Fitting a nanobody to an acidic helical surface of DWQ43_07360

A surface that mixes carboxylates with hydrophobic side chains poses an awkward chemical problem. Covering the nonpolar groups is favorable, but it also strips water from the neighboring charges, which then need other partners. This was the situation at a largely helical site on DWQ43_07360, a nucleoid-associated protein from Acidobacteriota.

Target sequence: MKMPGGFDLNSMMQQAKEMQEQMGREMKEMKVEASAGGGAVAVKMRGDFEVLELVISPDLVKDGDTEMIQDLTVAALNEARRKVEESLKGKLGGMLPPGMGF

Starting nanobody: QVQLQESGGGLVQAGGSLRLSCAASGNLSGFSTMGWYRQAPGKEREFVAAIGRKLRTIYADSVKGRFTISRDNAKNTVYLQMNSLKPEDTAVYYCASPPPTYWGQGTQVTVSS

Structure prediction before any mutation:
Amino acid sequence: MKMPGGFDLNSMMQQAKEMQEQMGREMKEMKVEASAGGGAVAVKMRGDFEVLELVISPDLVKDGDTEMIQDLTVAALNEARRKVEESLKGKLGGMLPPGMGF
Amino acid sequence: QVQLQESGGGLVQAGGSLRLSCAASGNLSGFSTMGWYRQAPGKEREFVAAIGRKLRTIYADSVKGRFTISRDNAKNTVYLQMNSLKPEDTAVYYCASPPPTYWGQGTQVTVSS
Repeated sequence: MKMPGGFDLNSMMQQAKEMQEQMGREMKEMKVEASAGGGAVAVKMRGDFEVLELVISPDLVKDGDTEMIQDLTVAALNEARRKVEESLKGKLGGMLPPGMGF
Repeated sequence: QVQLQESGGGLVQAGGSLRLSCAASGNLSGFSTMGWYRQAPGKEREFVAAIGRKLRTIYADSVKGRFTISRDNAKNTVYLQMNSLKPEDTAVYYCASPPPTYWGQGTQVTVSS
């Protein structure tokens, strides 16, 4: 007796697992760049919010204004976070079937 | 907690000058680096200039040599002197504190040819 009484449920569970795995891959493949102070601080961030790179302009550093360096670094990091959030919102919305109620 | 009020915008002919002001009030305990940003219709908001508490300045390439940012720490006021204005400088100018947690309402600058 191999009638498919549970195939719809098993198929739905497999699709959910595959979507979760694809979402994880999409997040780790996504990268954004952001900057502050006209490029004086630049950041690269992955879609799971891991910071991949932080570059601070030598010109910014040489004058020794630690507060300004810190302020611009926070600004660049926050901008990168916003870009990731915006990109994730687009990606997640596109991965859902039409009519799923978002 | 922090209020920022821009002023000094207006209509000016190309080649003219304007001076913008940004008065800050409220809880200024973390108030260090100040910046000017601008947004033209249909464009993203872009960086113009920033100034640190110790008066270190940074400018976007498009405004270097024409704009000067300054501040009066005693008055908690930041200024943007805009000289040699071009139609491309037409935008709403915003004062902000990085990280851009606080923004002013903006002041319109219109440069006619």

Residues are numbered sequentially along each chain, without an antibody numbering scheme. All structures and binding outcomes here are computer predictions, and none was measured.

The target presented Asp59, Asp63, Asp65, Glu67 and Asp71 among Leu60, Met68, Leu72, Val74 and Ala75. In the starting design, the nanobody's CDR1 met Glu67 and Asp71, its CDR2 reached from Asp59 to Met68, and its CDR3 prolines lay along the helix from Asp71 to Ala75. Every mutation below was made in the nanobody and compared with the current lead, initially this starting design.

1. Ser32Asn + Thr33His, in CDR1, was predicted to bind worse. Ser32 had hydrogen-bonded to the target's Glu67 and Asp71, whereas Asn32 bonded only to Asp71. Thr33 had held Asp71 through both backbone and side chain while resting against Met68. His33 still bonded to Asp71 and reached Leu72, but gave up the backbone bond and the Met68 contact. The thinner hydrogen bonding may explain the loss, though neither mutation could be blamed alone.

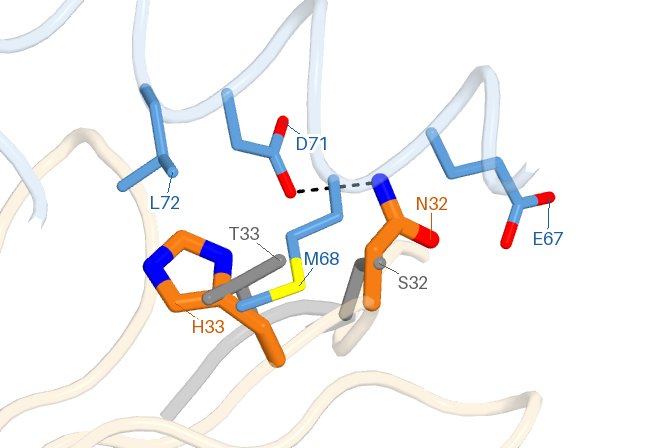
Ser32Asn + Thr33His near the target's Glu67, Met68, Asp71 and Leu72, with old side chains in gray, new ones in orange and target residues in blue. Throughout, dashed lines are the polar contacts of just the one model drawn; some don't hold up in repeat predictions, and the text doesn't count them.

2. Lys54Tyr, in CDR2, left predicted affinity about the same. The lysine had only grazed the target's Asp65, and the tyrosine only grazed Glu67. A position so peripheral probably had little to gain or lose, even by giving up a positive charge, and the lead kept its lysine.

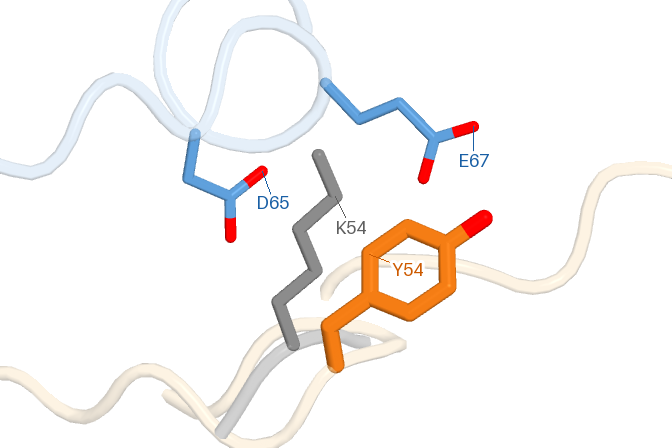
Lys54Tyr with the target's Asp65 and Glu67.

3. Ser32Lys increased predicted affinity. In place of the serine's hydrogen bonds, the lysine lay against the target's Glu67 and Asp71 and formed a salt bridge with Asp71. A long, flexible cation suits a pair of carboxylates one helical turn apart, and the charge pairing evidently outweighed the loss of a contact between the nanobody's Pro100 and the target's Ala75. This variant became the current lead.

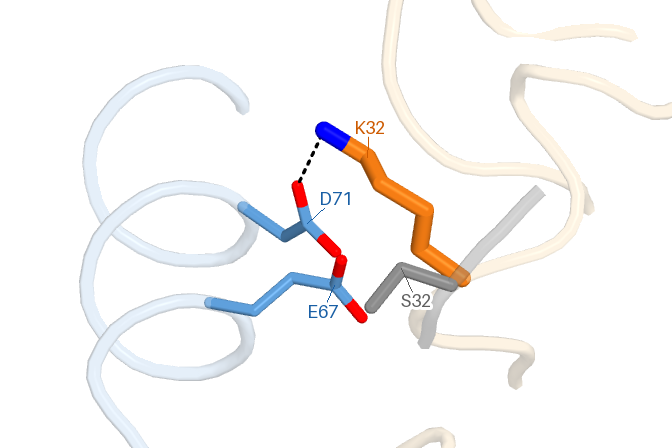
Ser32Lys with the target's Glu67 and Asp71.

4. Gly52Ser, in CDR2, brought a predicted gain. The glycine had scarcely reached the target's Asp65 and Met68. Serine hydrogen-bonded to the first and packed against the second, and the nanobody's Lys54 settled against Asp65 too. A small hydroxyl side chain seems to have filled a gap while giving a carboxylate a partner. Ser52 joined Lys32 in the current lead.

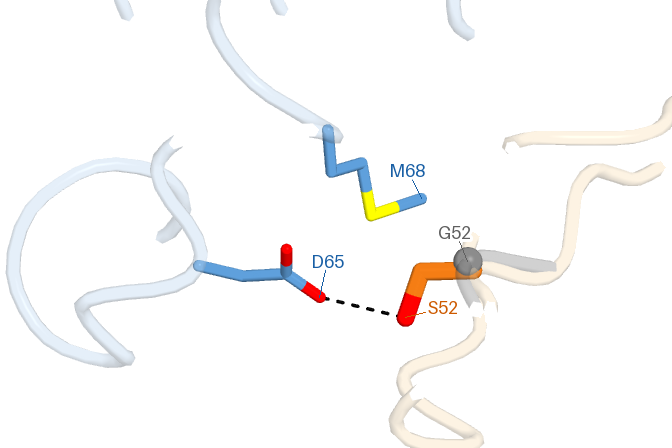
Gly52Ser with the target's Asp65 and Met68.

5. Thr33Tyr caused a large predicted loss. The threonine had fitted against the target's Met68 and Asp71 and hydrogen-bonded to the latter, but with tyrosine the complex could not be modelled reliably. There were thus no new contacts to interpret. Plausibly the ring was too large for the space and put its hydroxyl far from where the threonine's had been.

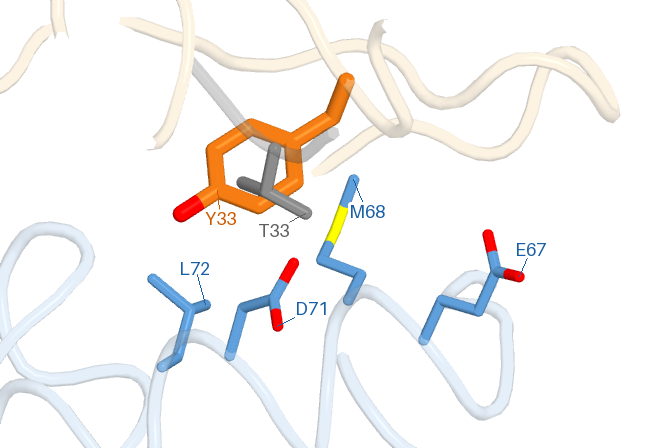
Thr33Tyr with the target's Glu67, Met68, Asp71 and Leu72.

6. With Lys32Met, predicted affinity decreased sharply. The lysine's salt bridge and packing gave way to a faint contact with the target's Asp71. Methionine is similarly long and flexible but uncharged, so the comparison suggested that the lysine's value lay mainly in its charge. Lys32 stayed.

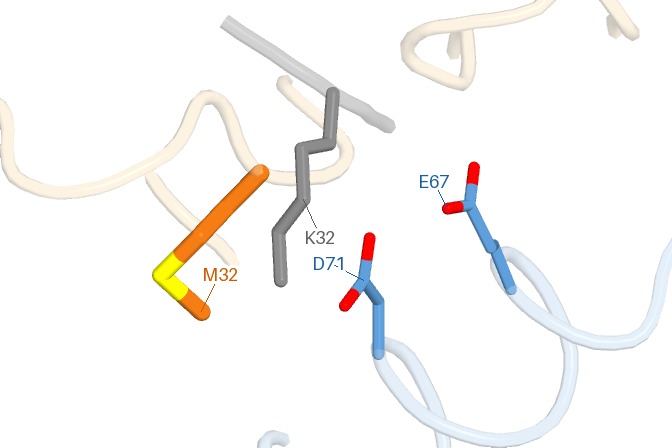
Lys32Met with the target's Glu67 and Asp71.

7. Thr33Asp was predicted to be very harmful. Again no dependable binding arrangement emerged to replace the threonine's contacts with the target's Met68 and Asp71. Aspartate is close to threonine in size, so bulk was an unlikely cause. More probably, replacing a hydrogen-bond donor with a negative charge set up repulsion with Asp71.

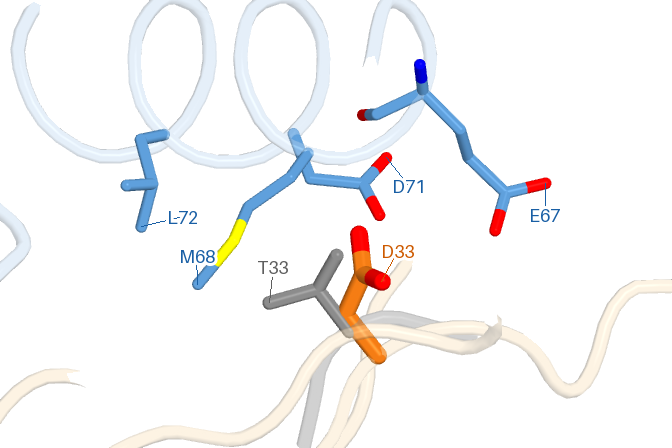
Thr33Asp, laid onto the earlier design's pose, with the target's Glu67, Met68, Asp71 and Leu72.

8. Arg56Leu, in CDR2, was predicted to bind worse. In the current lead, Arg56 lay against the target's Asp63 and Asp65, although it no longer made the Asp63 salt bridge seen at the start. Leucine kept these contacts and added Met68, while the nanobody's Lys54 slipped off Asp65. The extra packing apparently did not pay for placing a purely nonpolar side chain beside the acids.

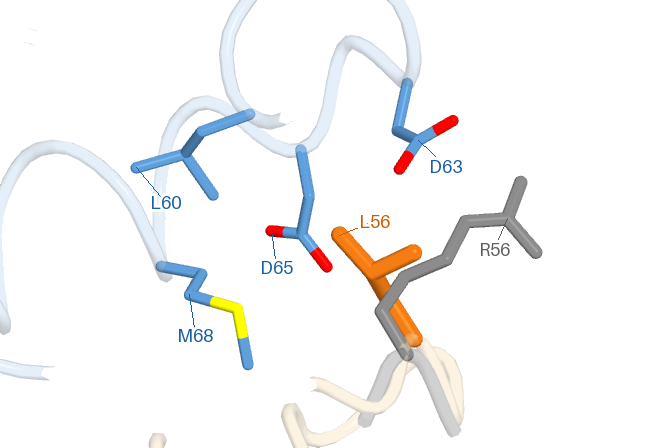
Arg56Leu with the target's Leu60, Asp63, Asp65 and Met68.

9. Ile58Tyr, also in CDR2, gave a large predicted loss. Isoleucine had packed only on the target's Met68, whereas tyrosine also reached Gly37, Ala40 and Leu60. Elsewhere, the nanobody's Lys54, Arg56 and Pro99 lost contact with Asp65, Asp63 and Ala75, respectively. The ring may have shifted the nanobody unfavorably, but the contacts did not clearly account for so large a drop.

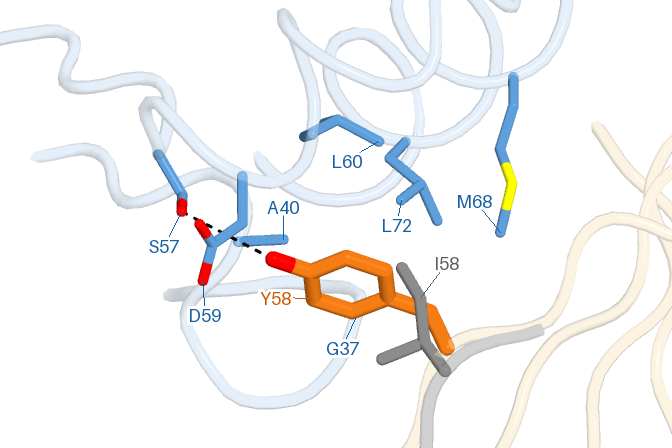
Ile58Tyr with the target's Gly37, Ala40, Leu60, Met68 and nearby residues.

10. Ile58Trp was predicted to be harmless, with no gain. Tryptophan extended from the target's Met68 to Gly37, Ala40, Asp59 and Leu60, and hydrogen-bonded to the Gly37 backbone. Meanwhile the nanobody's Thr33 lost Met68 and its Lys54 lost Asp65, so gains and losses may have cancelled. Since this larger ring was tolerated, size alone could not explain the tyrosine result. The current lead kept Ile58.

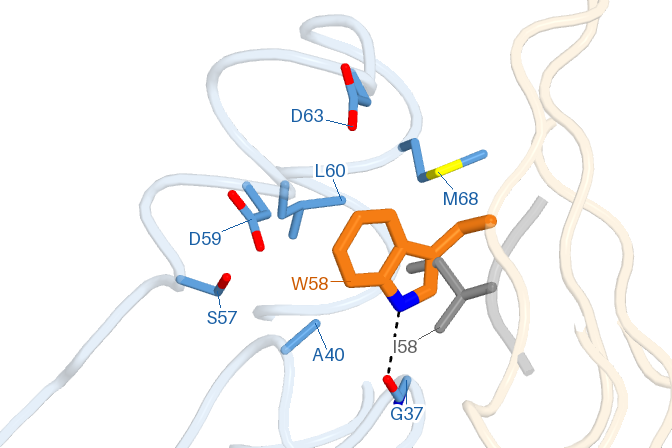
Ile58Trp with the target's Gly37, Ala40, Asp59, Leu60, Met68 and nearby residues.

11. Pro98Ala, in CDR3, made no real difference to predicted binding. Alanine touched the target's Asp71 just as proline had. The rigid ring therefore seemed unnecessary for holding the loop against the helix, but with no advantage the mutation was not carried forward.

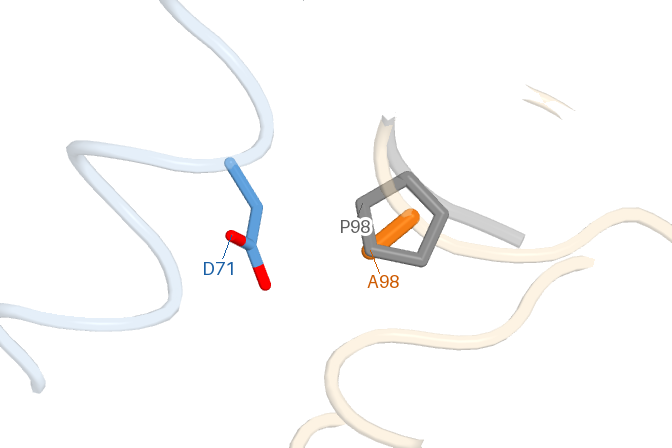
Pro98Ala with the target's Asp71.

12. Lys32Arg was predicted to bind about as well as the current lead. Arginine formed salt bridges with both Glu67 and Asp71 of the target, where lysine had bridged only to Asp71. The added bridge brought no evident benefit, which suggested that having a positive charge here mattered more than how it was paired. Lysine was retained.

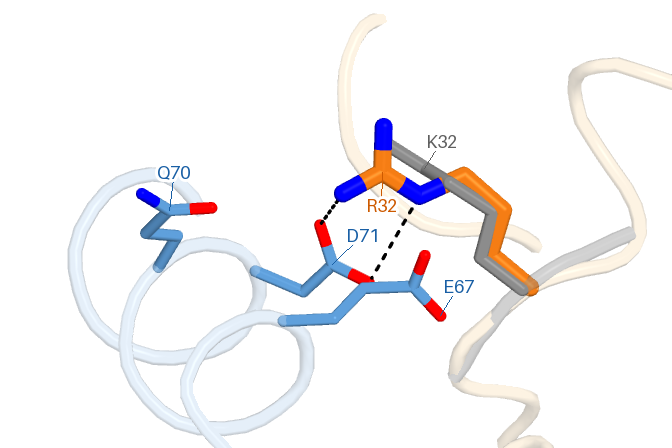
Lys32Arg with the target's Glu67, Gln70 and Asp71.

13. Arg56Ile decreased predicted affinity. Isoleucine kept contact with the target's Asp65 but exchanged Asp63 for Gly64, and a new backbone hydrogen bond between the nanobody's Arg53 and the target's Glu67 did not make up the difference. As with leucine, an aliphatic side chain seemed a poor match for this polar turn.

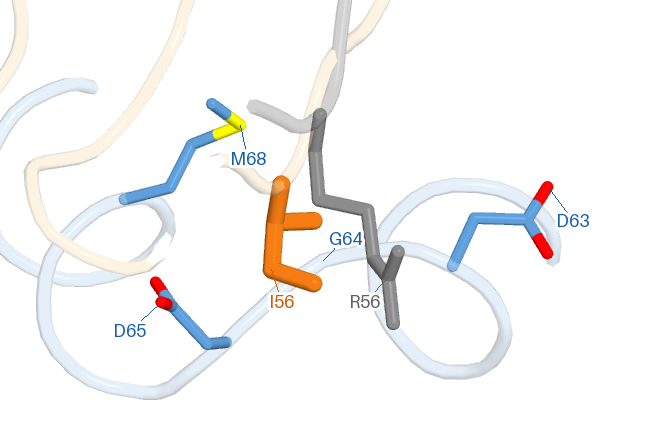
Arg56Ile with the target's Asp63, Gly64, Asp65 and Met68.

14. Arg56Tyr + Pro98Ile was predicted to be helpful. Tyr56 lay on the target's Gly64 and Asp65 instead of Asp63 and Asp65, while Ile98 kept the proline's Asp71 contact and added Leu72. The nanobody's Ile58 also gained Leu60, its Pro99 gained Asp71 and its Arg53 made the backbone bond to Glu67, although Lys54 left Asp65. Tyrosine, flat and polar at its tip, may suit the turn better than leucine or isoleucine did, and Ile98 may have helped by covering a hydrophobic patch. Neither was tested alone, so the credit could not be divided. Both entered the current lead.

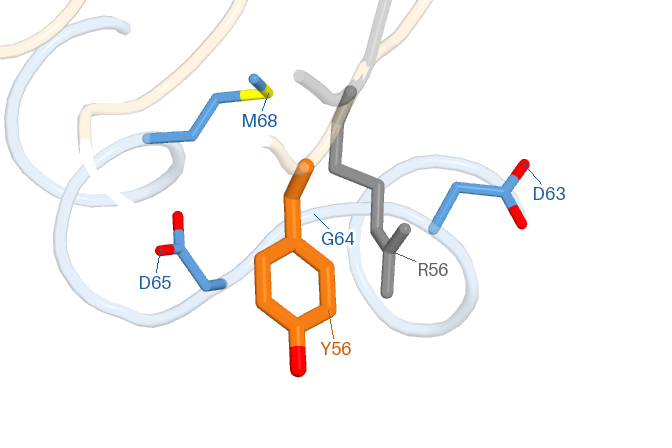
The Arg56Tyr mutation with the target's Asp63, Gly64, Asp65 and Met68.

15. Ser52Asn was predicted to bind far worse. Like serine, asparagine hydrogen-bonded to the target's Asp65 and packed on Met68, so its own contacts did not explain the result. Around it, however, the nanobody's Tyr56 moved onto Leu60, Asp63 and Met68, while Arg53, Ile58 and Ile98 lost their packing on Glu67, Leu60 and Leu72, respectively. The larger amide may have overfilled the gap and displaced its neighbors. Ser52 stayed.

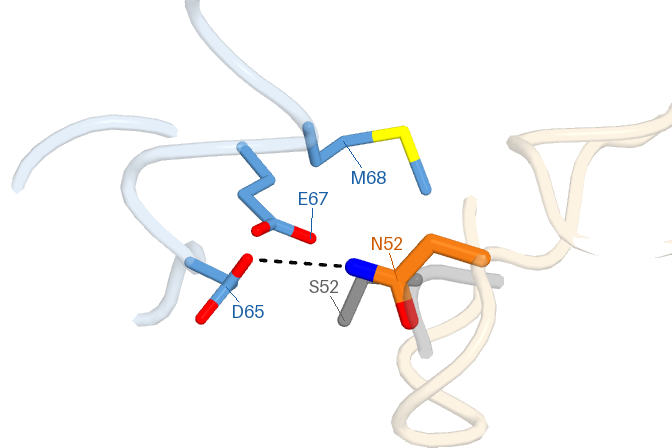
Ser52Asn with the target's Asp65, Glu67 and Met68.

16. Lys32Val + Thr33Leu produced a large predicted loss, and no trustworthy model of the complex. The pair removed both the charge and the hydroxyl that had engaged the target's Asp71. That fitted the earlier single mutations at these positions, although the separate effects of valine and leucine were unknown.

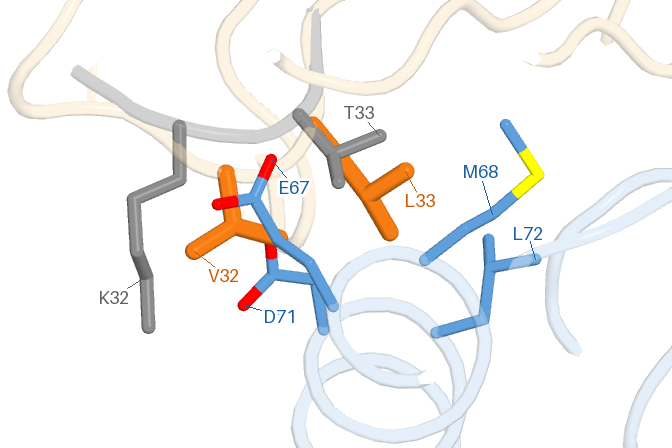
Lys32Val + Thr33Leu, laid onto the earlier design's pose, with the target's Glu67, Met68, Asp71 and Leu72.

The best design overall came from trial 14 and carried Ser32Lys + Gly52Ser + Arg56Tyr + Pro98Ile. It was predicted to bind far better than the starting nanobody, with an interface modelled at moderate confidence.

Final nanobody: QVQLQESGGGLVQAGGSLRLSCAASGNLSGFKTMGWYRQAPGKEREFVAAISRKLYTIYADSVKGRFTISRDNAKNTVYLQMNSLKPEDTAVYYCASIPPTYWGQGTQVTVSS

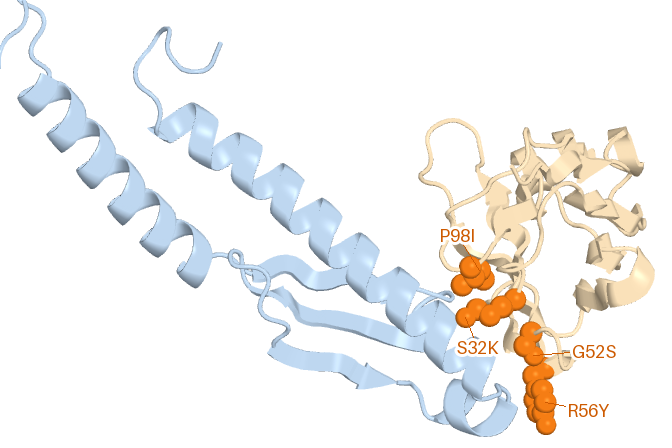
The whole final complex, with the target in pale blue, the nanobody in pale orange and side chains that differ from the start as orange spheres.

Above all, the predictions favored a nanobody that satisfied the target's Asp71, with lysine or arginine at position 32 and threonine at 33. In CDR2 they favored a small hydrogen-bond donor, serine, at 52, facing the target's Asp65 and Met68, and isoleucine or tryptophan at 58, over Met68 and Leu60. Tyr56 and Ile98 were favored as a pair, while the nanobody's position 54 appeared peripheral. Supporting contacts, never varied, came from the nanobody's Arg53 and framework Lys64, which formed salt bridges with Glu67 and Asp59, from Phe47 on the target's Gly37 and Gly38, and from Pro99 on Asp71, Val74 and Ala75. The predictions argued against a nonpolar residue at 32, a bulky or acidic one at 33, asparagine at 52, leucine or isoleucine at 56 and tyrosine at 58. Extra contacts alone did not reliably raise predicted affinity, and what seemed to count was side chains that suited the nearby carboxylates without disturbing the rest of the fit.